# Designing a nanobody for a leucine-rich repeat protein

A methionine opens the target chain, offering a flexible, oily side chain beside a stretch of strand. The target is a leucine-rich repeat domain-containing protein from Blautia obeum, possibly just one domain of it, and the binder is a nanobody.

Target sequence: MSSVKVGRSVRLIGKQCFYGCKKLRTLNIQSPGLSQKYTGSNAFKGTPAKMKVYVPRKQAKNYKKLFLKRGMRKTVTFKGIR

Starting nanobody: QVQLVESGGGLVQAGDSLRLSCAASGRTDSLYFLAWFRQAPGKEREFVAAISRNGAFEYYADSVRGRFTISKDNAKNTVNLRMNSLKSEDTAIYYCAADEPPLVPPQFGPKDFNYWGQGTQVTVSS

Predicted complex (target, then binder):
Amino acid sequence: MSSVKVGRSVRLIGKQCFYGCKKLRTLNIQSPGLSQKYTGSNAFKGTPAKMKVYVPRKQAKNYKKLFLKRGMRKTVTFKGIR
Amino acid sequence: QVQLVESGGGLVQAGDSLRLSCAASGRTDSLYFLAWFRQAPGKEREFVAAISRNGAFEYYADSVRGRFTISKDNAKNTVNLRMNSLKSEDTAIYYCAADEPPLVPPQFGPKDFNYWGQGTQVTVSS
């Protein structure tokens, strides 16, 4: 799998949900409701350095900080959408 | 025991749209993923798209991203694949598949799925 869409109503991303997904190139986060409390440890650990992450525009700064704390590489590209 | 039945295949022109459906019956409450795979002549069966049980996560192969949409109709217990902007390389037998336990992280190889439909042919002529 190279592309994942996370639906608008999602508030929970489980521990290690995308751990080691080395082929993941595109992550489309439509949900504005993600938080530190409900995003599990290492959810994005082992995902690629070259990845595009689309997030709601209002959440872009917060989601970048959150996803880095959950193992995402700092080299990934964040794009704000809607 | 889970039974999967695909429908909606056919012959279309490049650029057309087509909608595949997969009806799931039996003990479906234990399934975590419903997925579409496809197999072109002379090629290995490949992952196309998958959807989580609650519909919250959609997964796509890179070759179909932006063109195909997977969706679930809980009332009818069906999973649909809407295929837009079809290309000749989309010609294949399309299979519905279901996985009992969740994988963490999710992996969508053919050997990771326990239940399969019989397949429906999609042919895209140029």

All structures here are computed, and the effect of each substitution is inferred from how a model rates the interface, with nothing measured. Numbering runs sequentially along each chain and follows no antibody scheme.

At the start, the nanobody's CDR2 and adjoining framework pair backbone to backbone with target residues between Ser2 and Gly7. Its CDR3 loop lies against target Gln16, Phe18, Tyr19 and Cys21, and both regions touch target Met1. Every substitution is made in the nanobody, and each design is built on and compared with the best design so far.

## CDR3 and its neighbors

What does Pro102Tyr + Gly109Gln do?

Prediction: The pair is computed to be favorable and is kept. Neither CDR3 position touches the target steadily, before or after. Elsewhere, binder Phe57 gains contact with target Val10, while binder Arg65 leaves target Thr26. Replacing a proline and a glycine may reshape the loop, so the benefit could be indirect.

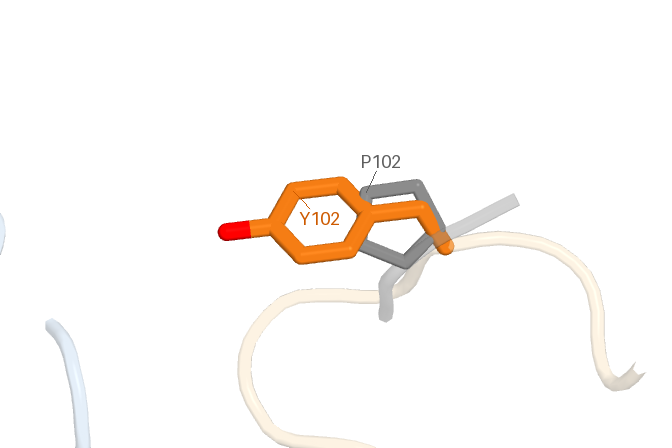
Pro102Tyr, with the old side chain gray and the new one orange; target residues, blue in these close-ups, are too distant to appear. Dashes in these pictures mark polar contacts in a single prediction; a bond that most other predictions lack is treated as absent in the text.

How does Ser52Asn + Asp99Ala + Val104Arg fare?

Prediction: This design outperforms in silico, and all three substitutions carry forward. Positions 52 and 99 stay off the target. In CDR3, Val104 rests on target Gln16 and Cys17, whereas arginine only grazes Gln16, so the contacts do not explain the gain.

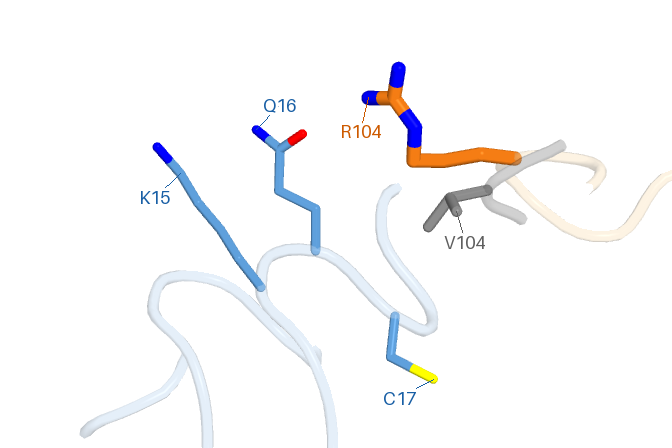
Val104Arg beside target Lys15, Gln16 and Cys17.

What happens with Ala56Trp + Pro106Met?

Prediction: The change is predicted to destabilize the complex greatly and is dropped. Ala56 in CDR2 forms a backbone hydrogen bond with target Gly7, and Pro106 in CDR3 brushes target Met1, Cys17 and Cys21. With the replacements, the model finds no reliable binding arrangement. Either larger side chain may crowd the interface.

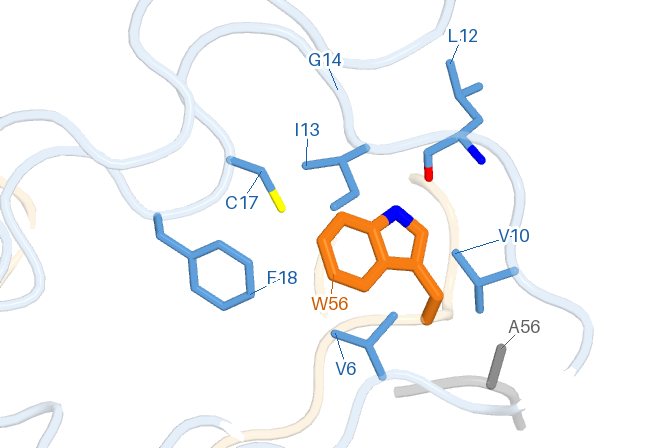
Ala56Trp near target Val6, Val10, Leu12, Ile13 and Phe18.

What is the effect of Glu100Thr + Pro106Ser?

Prediction: These substitutions are predicted to stabilize the complex and are adopted. Position 100 remains out of contact, but Ser106 settles against target Cys21, which proline only skims. Binder Arg104 now hydrogen-bonds to target Gln16, and binder Pro105 gains contact with target Met1 and Phe18. Removing the rigid ring at 106 may let CDR3 seat better, though Thr100 could also contribute.

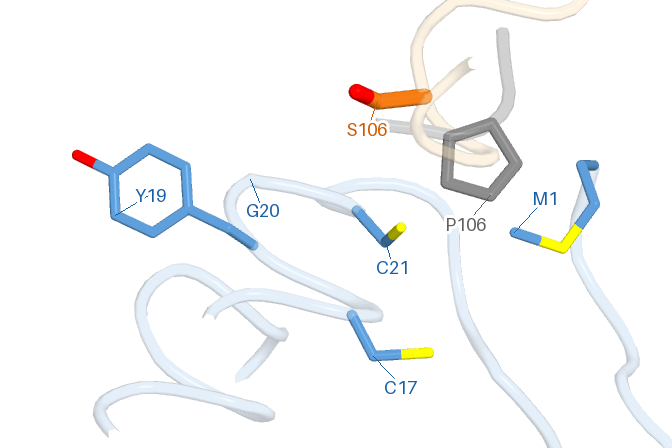
Pro106Ser with target Met1, Cys17, Tyr19, Gly20 and Cys21.

## The paired strand and the hydrophobic patch

How does the complex respond to Glu58Arg + Tyr59Leu + Pro105Gly?

Prediction: The design underperforms badly in silico and is set aside. In the best design so far, Glu58 of CDR2 pairs with the backbone of target Lys5 and forms a salt bridge with its side chain. Binder Tyr59 covers target Met1 and Val4, and Pro105 lies on target Met1, Phe18 and Cys21. The variant cannot be placed with confidence. A positive charge facing lysine and the loss of nonpolar surface are both plausible causes.

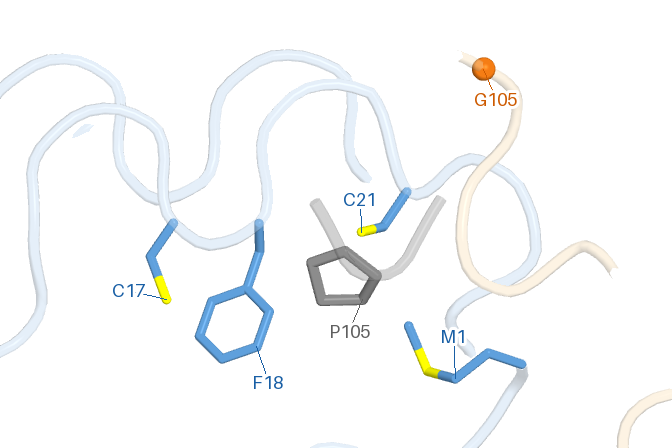
Pro105Gly, overlaid on the earlier design's pose, with target Met1, Cys17, Phe18 and Cys21.

What follows from Glu58Asp + Tyr59Lys?

Prediction: This pair is computed to be strongly unfavorable and is not kept. Again no dependable pose emerges. Aspartate retains the negative charge but may be too short for the bridge to target Lys5, while lysine brings a charge to where tyrosine covers nonpolar target Met1 and Val4.

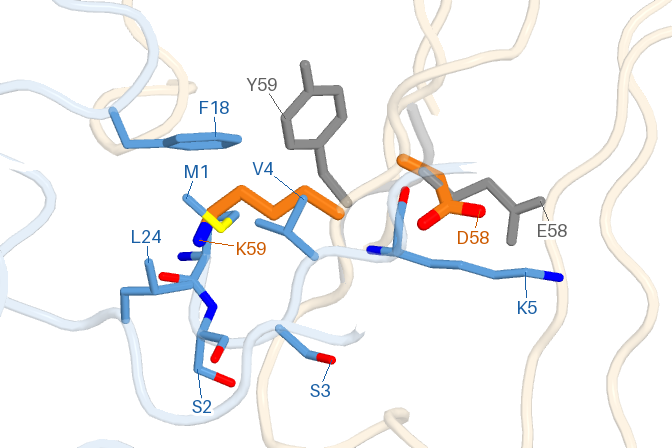
Glu58Asp + Tyr59Lys, overlaid on the earlier design's pose, near target Met1, Val4 and Lys5.

What comes of Arg104Gly + Phe108Leu?

Prediction: A large destabilization is predicted, so both are discarded. Glycine gives up the hydrogen bond from Arg104 to target Gln16, and binder Ser106 loses touch with target Cys21. Leu108 still meets target Met1, as phenylalanine does. A looser CDR3 is one possible explanation, but the leucine may share the cost.

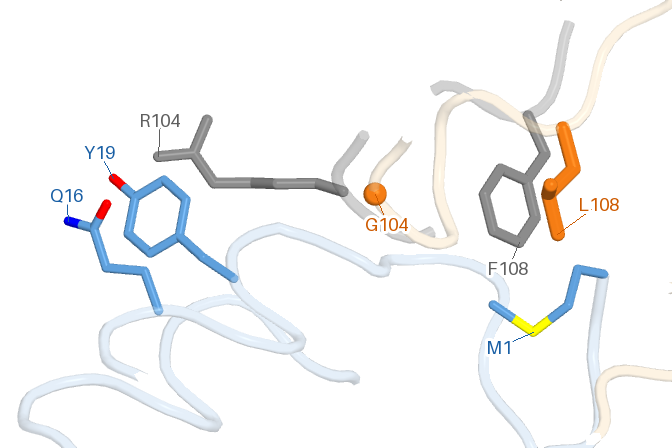
Arg104Gly + Phe108Leu with target Met1, Gln16 and Tyr19.

How does Phe57Val + Pro105Trp compare?

Prediction: It underperforms by a wide margin in silico and is abandoned. Phe57 in CDR2 spans a hydrophobic patch of target Val6, Val10 and Phe18, and binder Pro105 also meets Phe18. The variant's placement is uncertain. Valine may underfill the patch, and tryptophan may not fit where the compact proline sits.

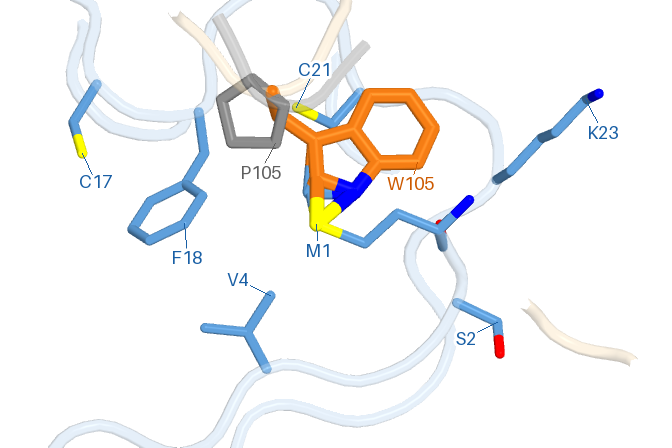
Pro105Trp among target Met1, Val4, Cys17, Phe18 and Cys21.

What does Leu34Met + Ala56Glu + Ser106Ala bring?

Prediction: The combination is computed to be favorable and becomes the best design so far. Position 34 in CDR1 stays clear of the target. Glu56 keeps the backbone bond to target Gly7 and also reaches target Val10, probably with the carbon stem of its side chain. Ala106 trades contact with target Cys21 for a backbone hydrogen bond with target Cys17, while binder Pro105 slips off target Met1. Either new contact could help, but neither is tested alone.

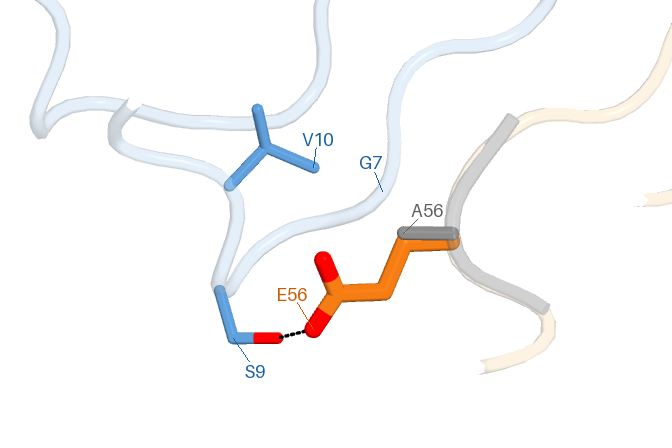
Ala56Glu beside target Gly7, Ser9 and Val10.

## The rim of the interface and the residues behind it

Where does Asp29Phe + Phe108Leu + Phe113Tyr lead?

Prediction: The set is predicted to destabilize the complex severely and is left behind. Positions 29 in CDR1 and 113 in CDR3 have no lasting target contact in either form. Leu108 actually sits against target Met1, which phenylalanine now only grazes, so the contacts do not account for the loss. Both designs containing Leu108 fare poorly, though each has other changes.

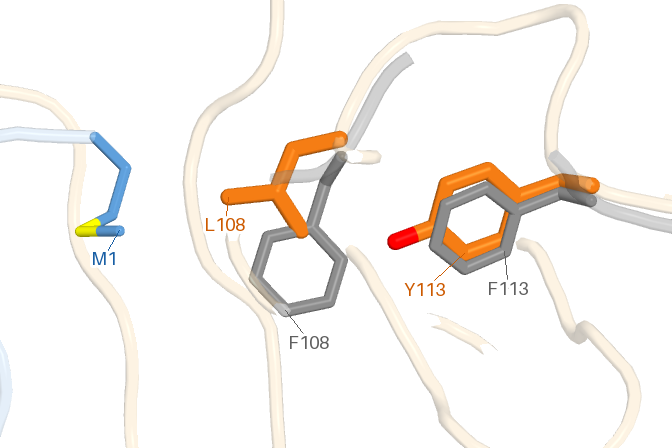
Phe108Leu + Phe113Tyr, with target Met1.

What about Phe33Ile + Phe113Tyr?

Prediction: This pair is computed to be highly unfavorable and is dropped. Neither position contacts the target steadily, before or after. However, binder Phe57 loses target Phe18, while binder Arg65 regains target Thr26. One or both of the replaced phenylalanines may support the shape of the binding loops.

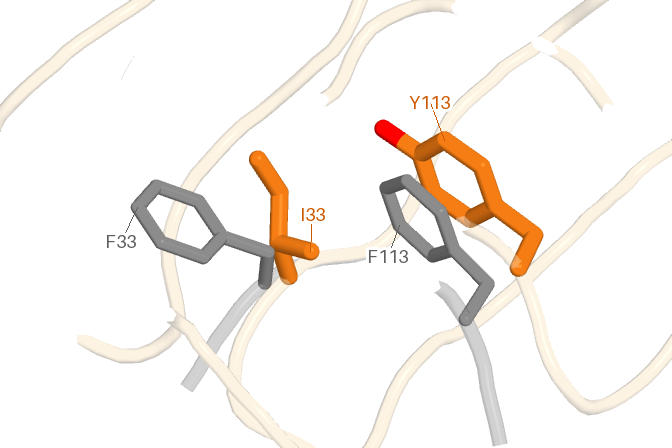
Phe33Ile + Phe113Tyr, with no target residue near enough to draw.

How does Lys111Gly + Phe113Tyr + Asn114Asp turn out?

Prediction: The design falls far short of the best design so far in silico and is not retained. The original CDR3 residues make no steady target contact, yet the variant has no trustworthy pose. Phe113Tyr recurs in three poor designs, which suggests that its added hydroxyl disturbs the nanobody's own packing, although it is never tried alone.

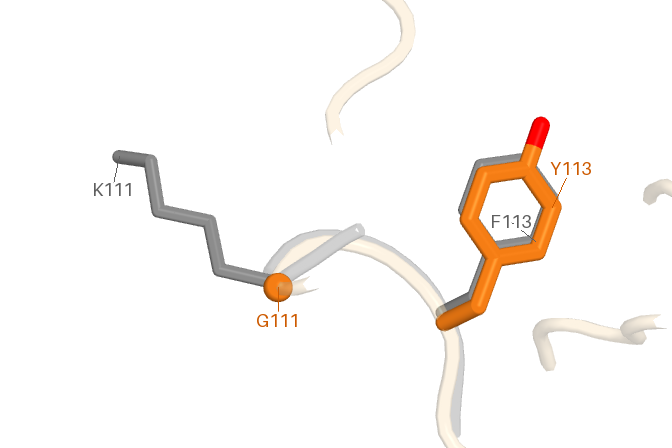
Lys111Gly + Phe113Tyr, with no target residue within drawing range.

## CDR2 and the surface it faces

What results from Phe57Ile + Pro105Gly?

Prediction: The pair is predicted to destabilize the complex sharply and is discarded. Isoleucine only brushes target Val4, Lys5, Val6 and Val10, and misses Phe18. Gly105 forms backbone hydrogen bonds with target Gln16 and Cys17 but gives up proline's contact with target Phe18 and Tyr19. Binder Glu56 gains target Ser9. The new contacts apparently cannot make up for the lost hydrophobic packing.

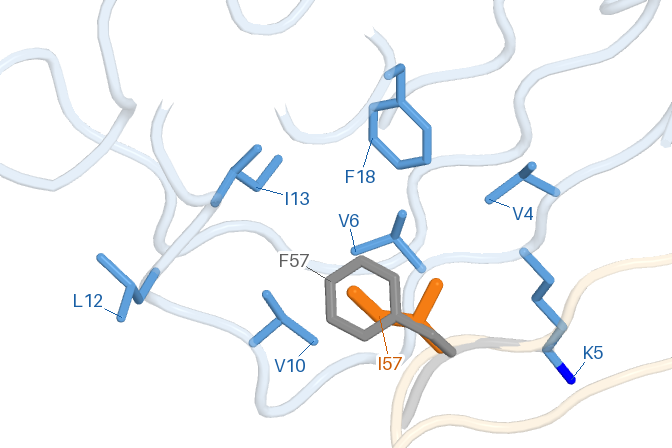
Phe57Ile near target Val4, Lys5, Val6, Val10 and Phe18.

What does Glu56Tyr + Glu58Gln change?

Prediction: The result is computed to be very unfavorable, and both glutamates stay. Backbone bonds to target Gly7 and Lys5 survive, and Tyr56 touches target Ser9 as well as Val10. Gln58 still lies against Lys5 but, being neutral, forms no salt bridge. That loss is a likely cause, though removing the charge or adding bulk at 56 may also matter.

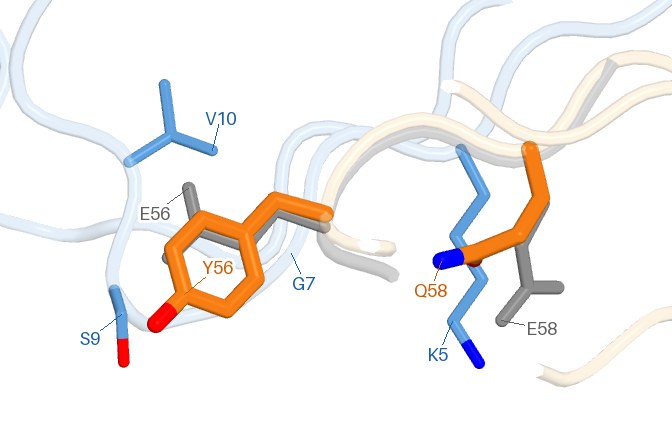
Glu56Tyr + Glu58Gln with target Lys5, Gly7, Ser9 and Val10.

How does Asn54Ser + Lys111Gly perform?

Prediction: It performs about equally in silico, so the best design so far stands. Neither position 54 in CDR2 nor 111 in CDR3 engages the target, before or after. This suggests that Lys111Gly is not the main problem in its earlier combination with Phe113Tyr + Asn114Asp.

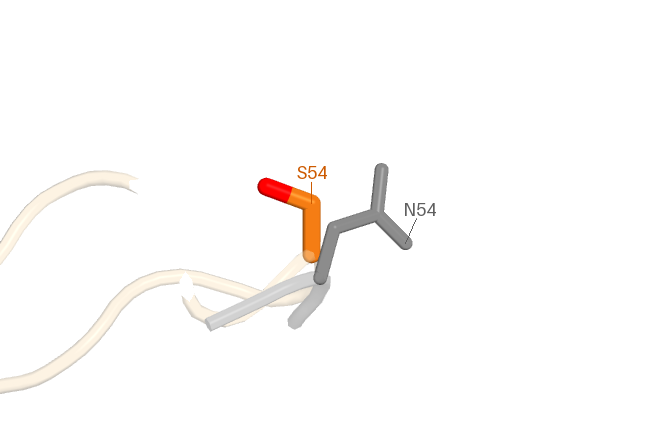
Asn54Ser, with no target residue close enough to show.

What is the outcome of Phe57Met + Tyr59Arg?

Prediction: This design underperforms heavily in silico and is set aside. It removes the aromatic rings covering target Val6, Val10 and Phe18 on one side and Met1 and Val4 on the other, and the model no longer settles on a pose. Flexible methionine and charged arginine are probably poor stand-ins for broad, flat rings.

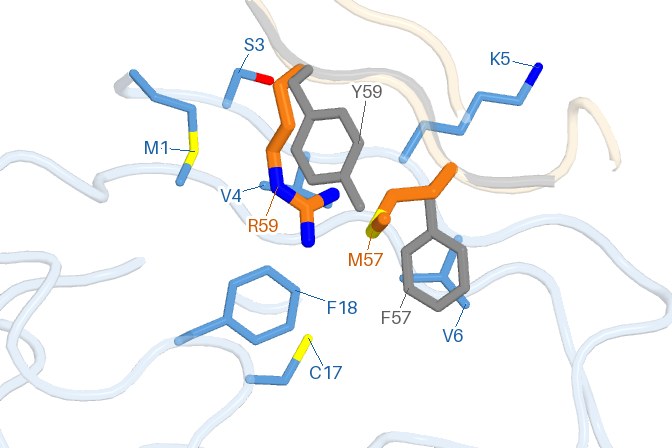
Phe57Met + Tyr59Arg, overlaid on the earlier design's pose, near target Met1, Val4, Val6 and Phe18.

## The whole interface

The best design overall carries Leu34Met + Ser52Asn + Ala56Glu + Asp99Ala + Glu100Thr + Pro102Tyr + Val104Arg + Pro106Ala + Gly109Gln. It far outperforms the start in silico, and its interface is modelled with confidence.

Final nanobody: QVQLVESGGGLVQAGDSLRLSCAASGRTDSLYFMAWFRQAPGKEREFVAAINRNGEFEYYADSVRGRFTISKDNAKNTVNLRMNSLKSEDTAIYYCAAATPYLRPAQFQPKDFNYWGQGTQVTVSS

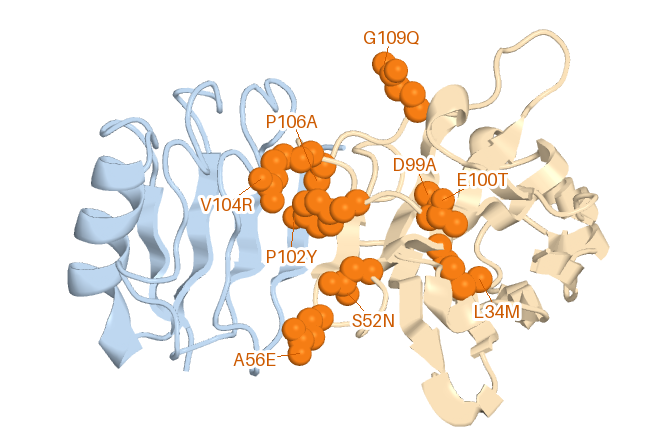
The final complex, with the target pale blue, the nanobody pale orange and side chains that differ from the start as orange spheres.

The predictions favor a binder that pairs with the target's opening strand through positions 56, 58 and 60. Along it, they favor glutamate at 58 for target Lys5, and aromatic rings at 57 and 59 for the nonpolar surface of target Met1, Val4, Val6, Val10 and Phe18. Glutamate suits 56. Binder Phe47 on target Met1 and Asp62 bridging to target Arg25 also contribute contacts, but are never varied.

In CDR3, the favored pattern is arginine at 104 beside target Gln16, proline at 105 on target Phe18 and Tyr19, and a small residue at 106 near target Cys17. Binder Gln107 completes it, meeting target Gly20 and Cys21.

Because substitutions come in groups, the cautions are tentative. The predictions disfavor designs that remove the charge at 58, replace Phe57, Tyr59 or Pro105, put large aromatics at 56 or methionine at 106, or put glycine at 104. They also favor keeping the phenylalanines at 33, 108 and 113, even though these touch the target little or not at all.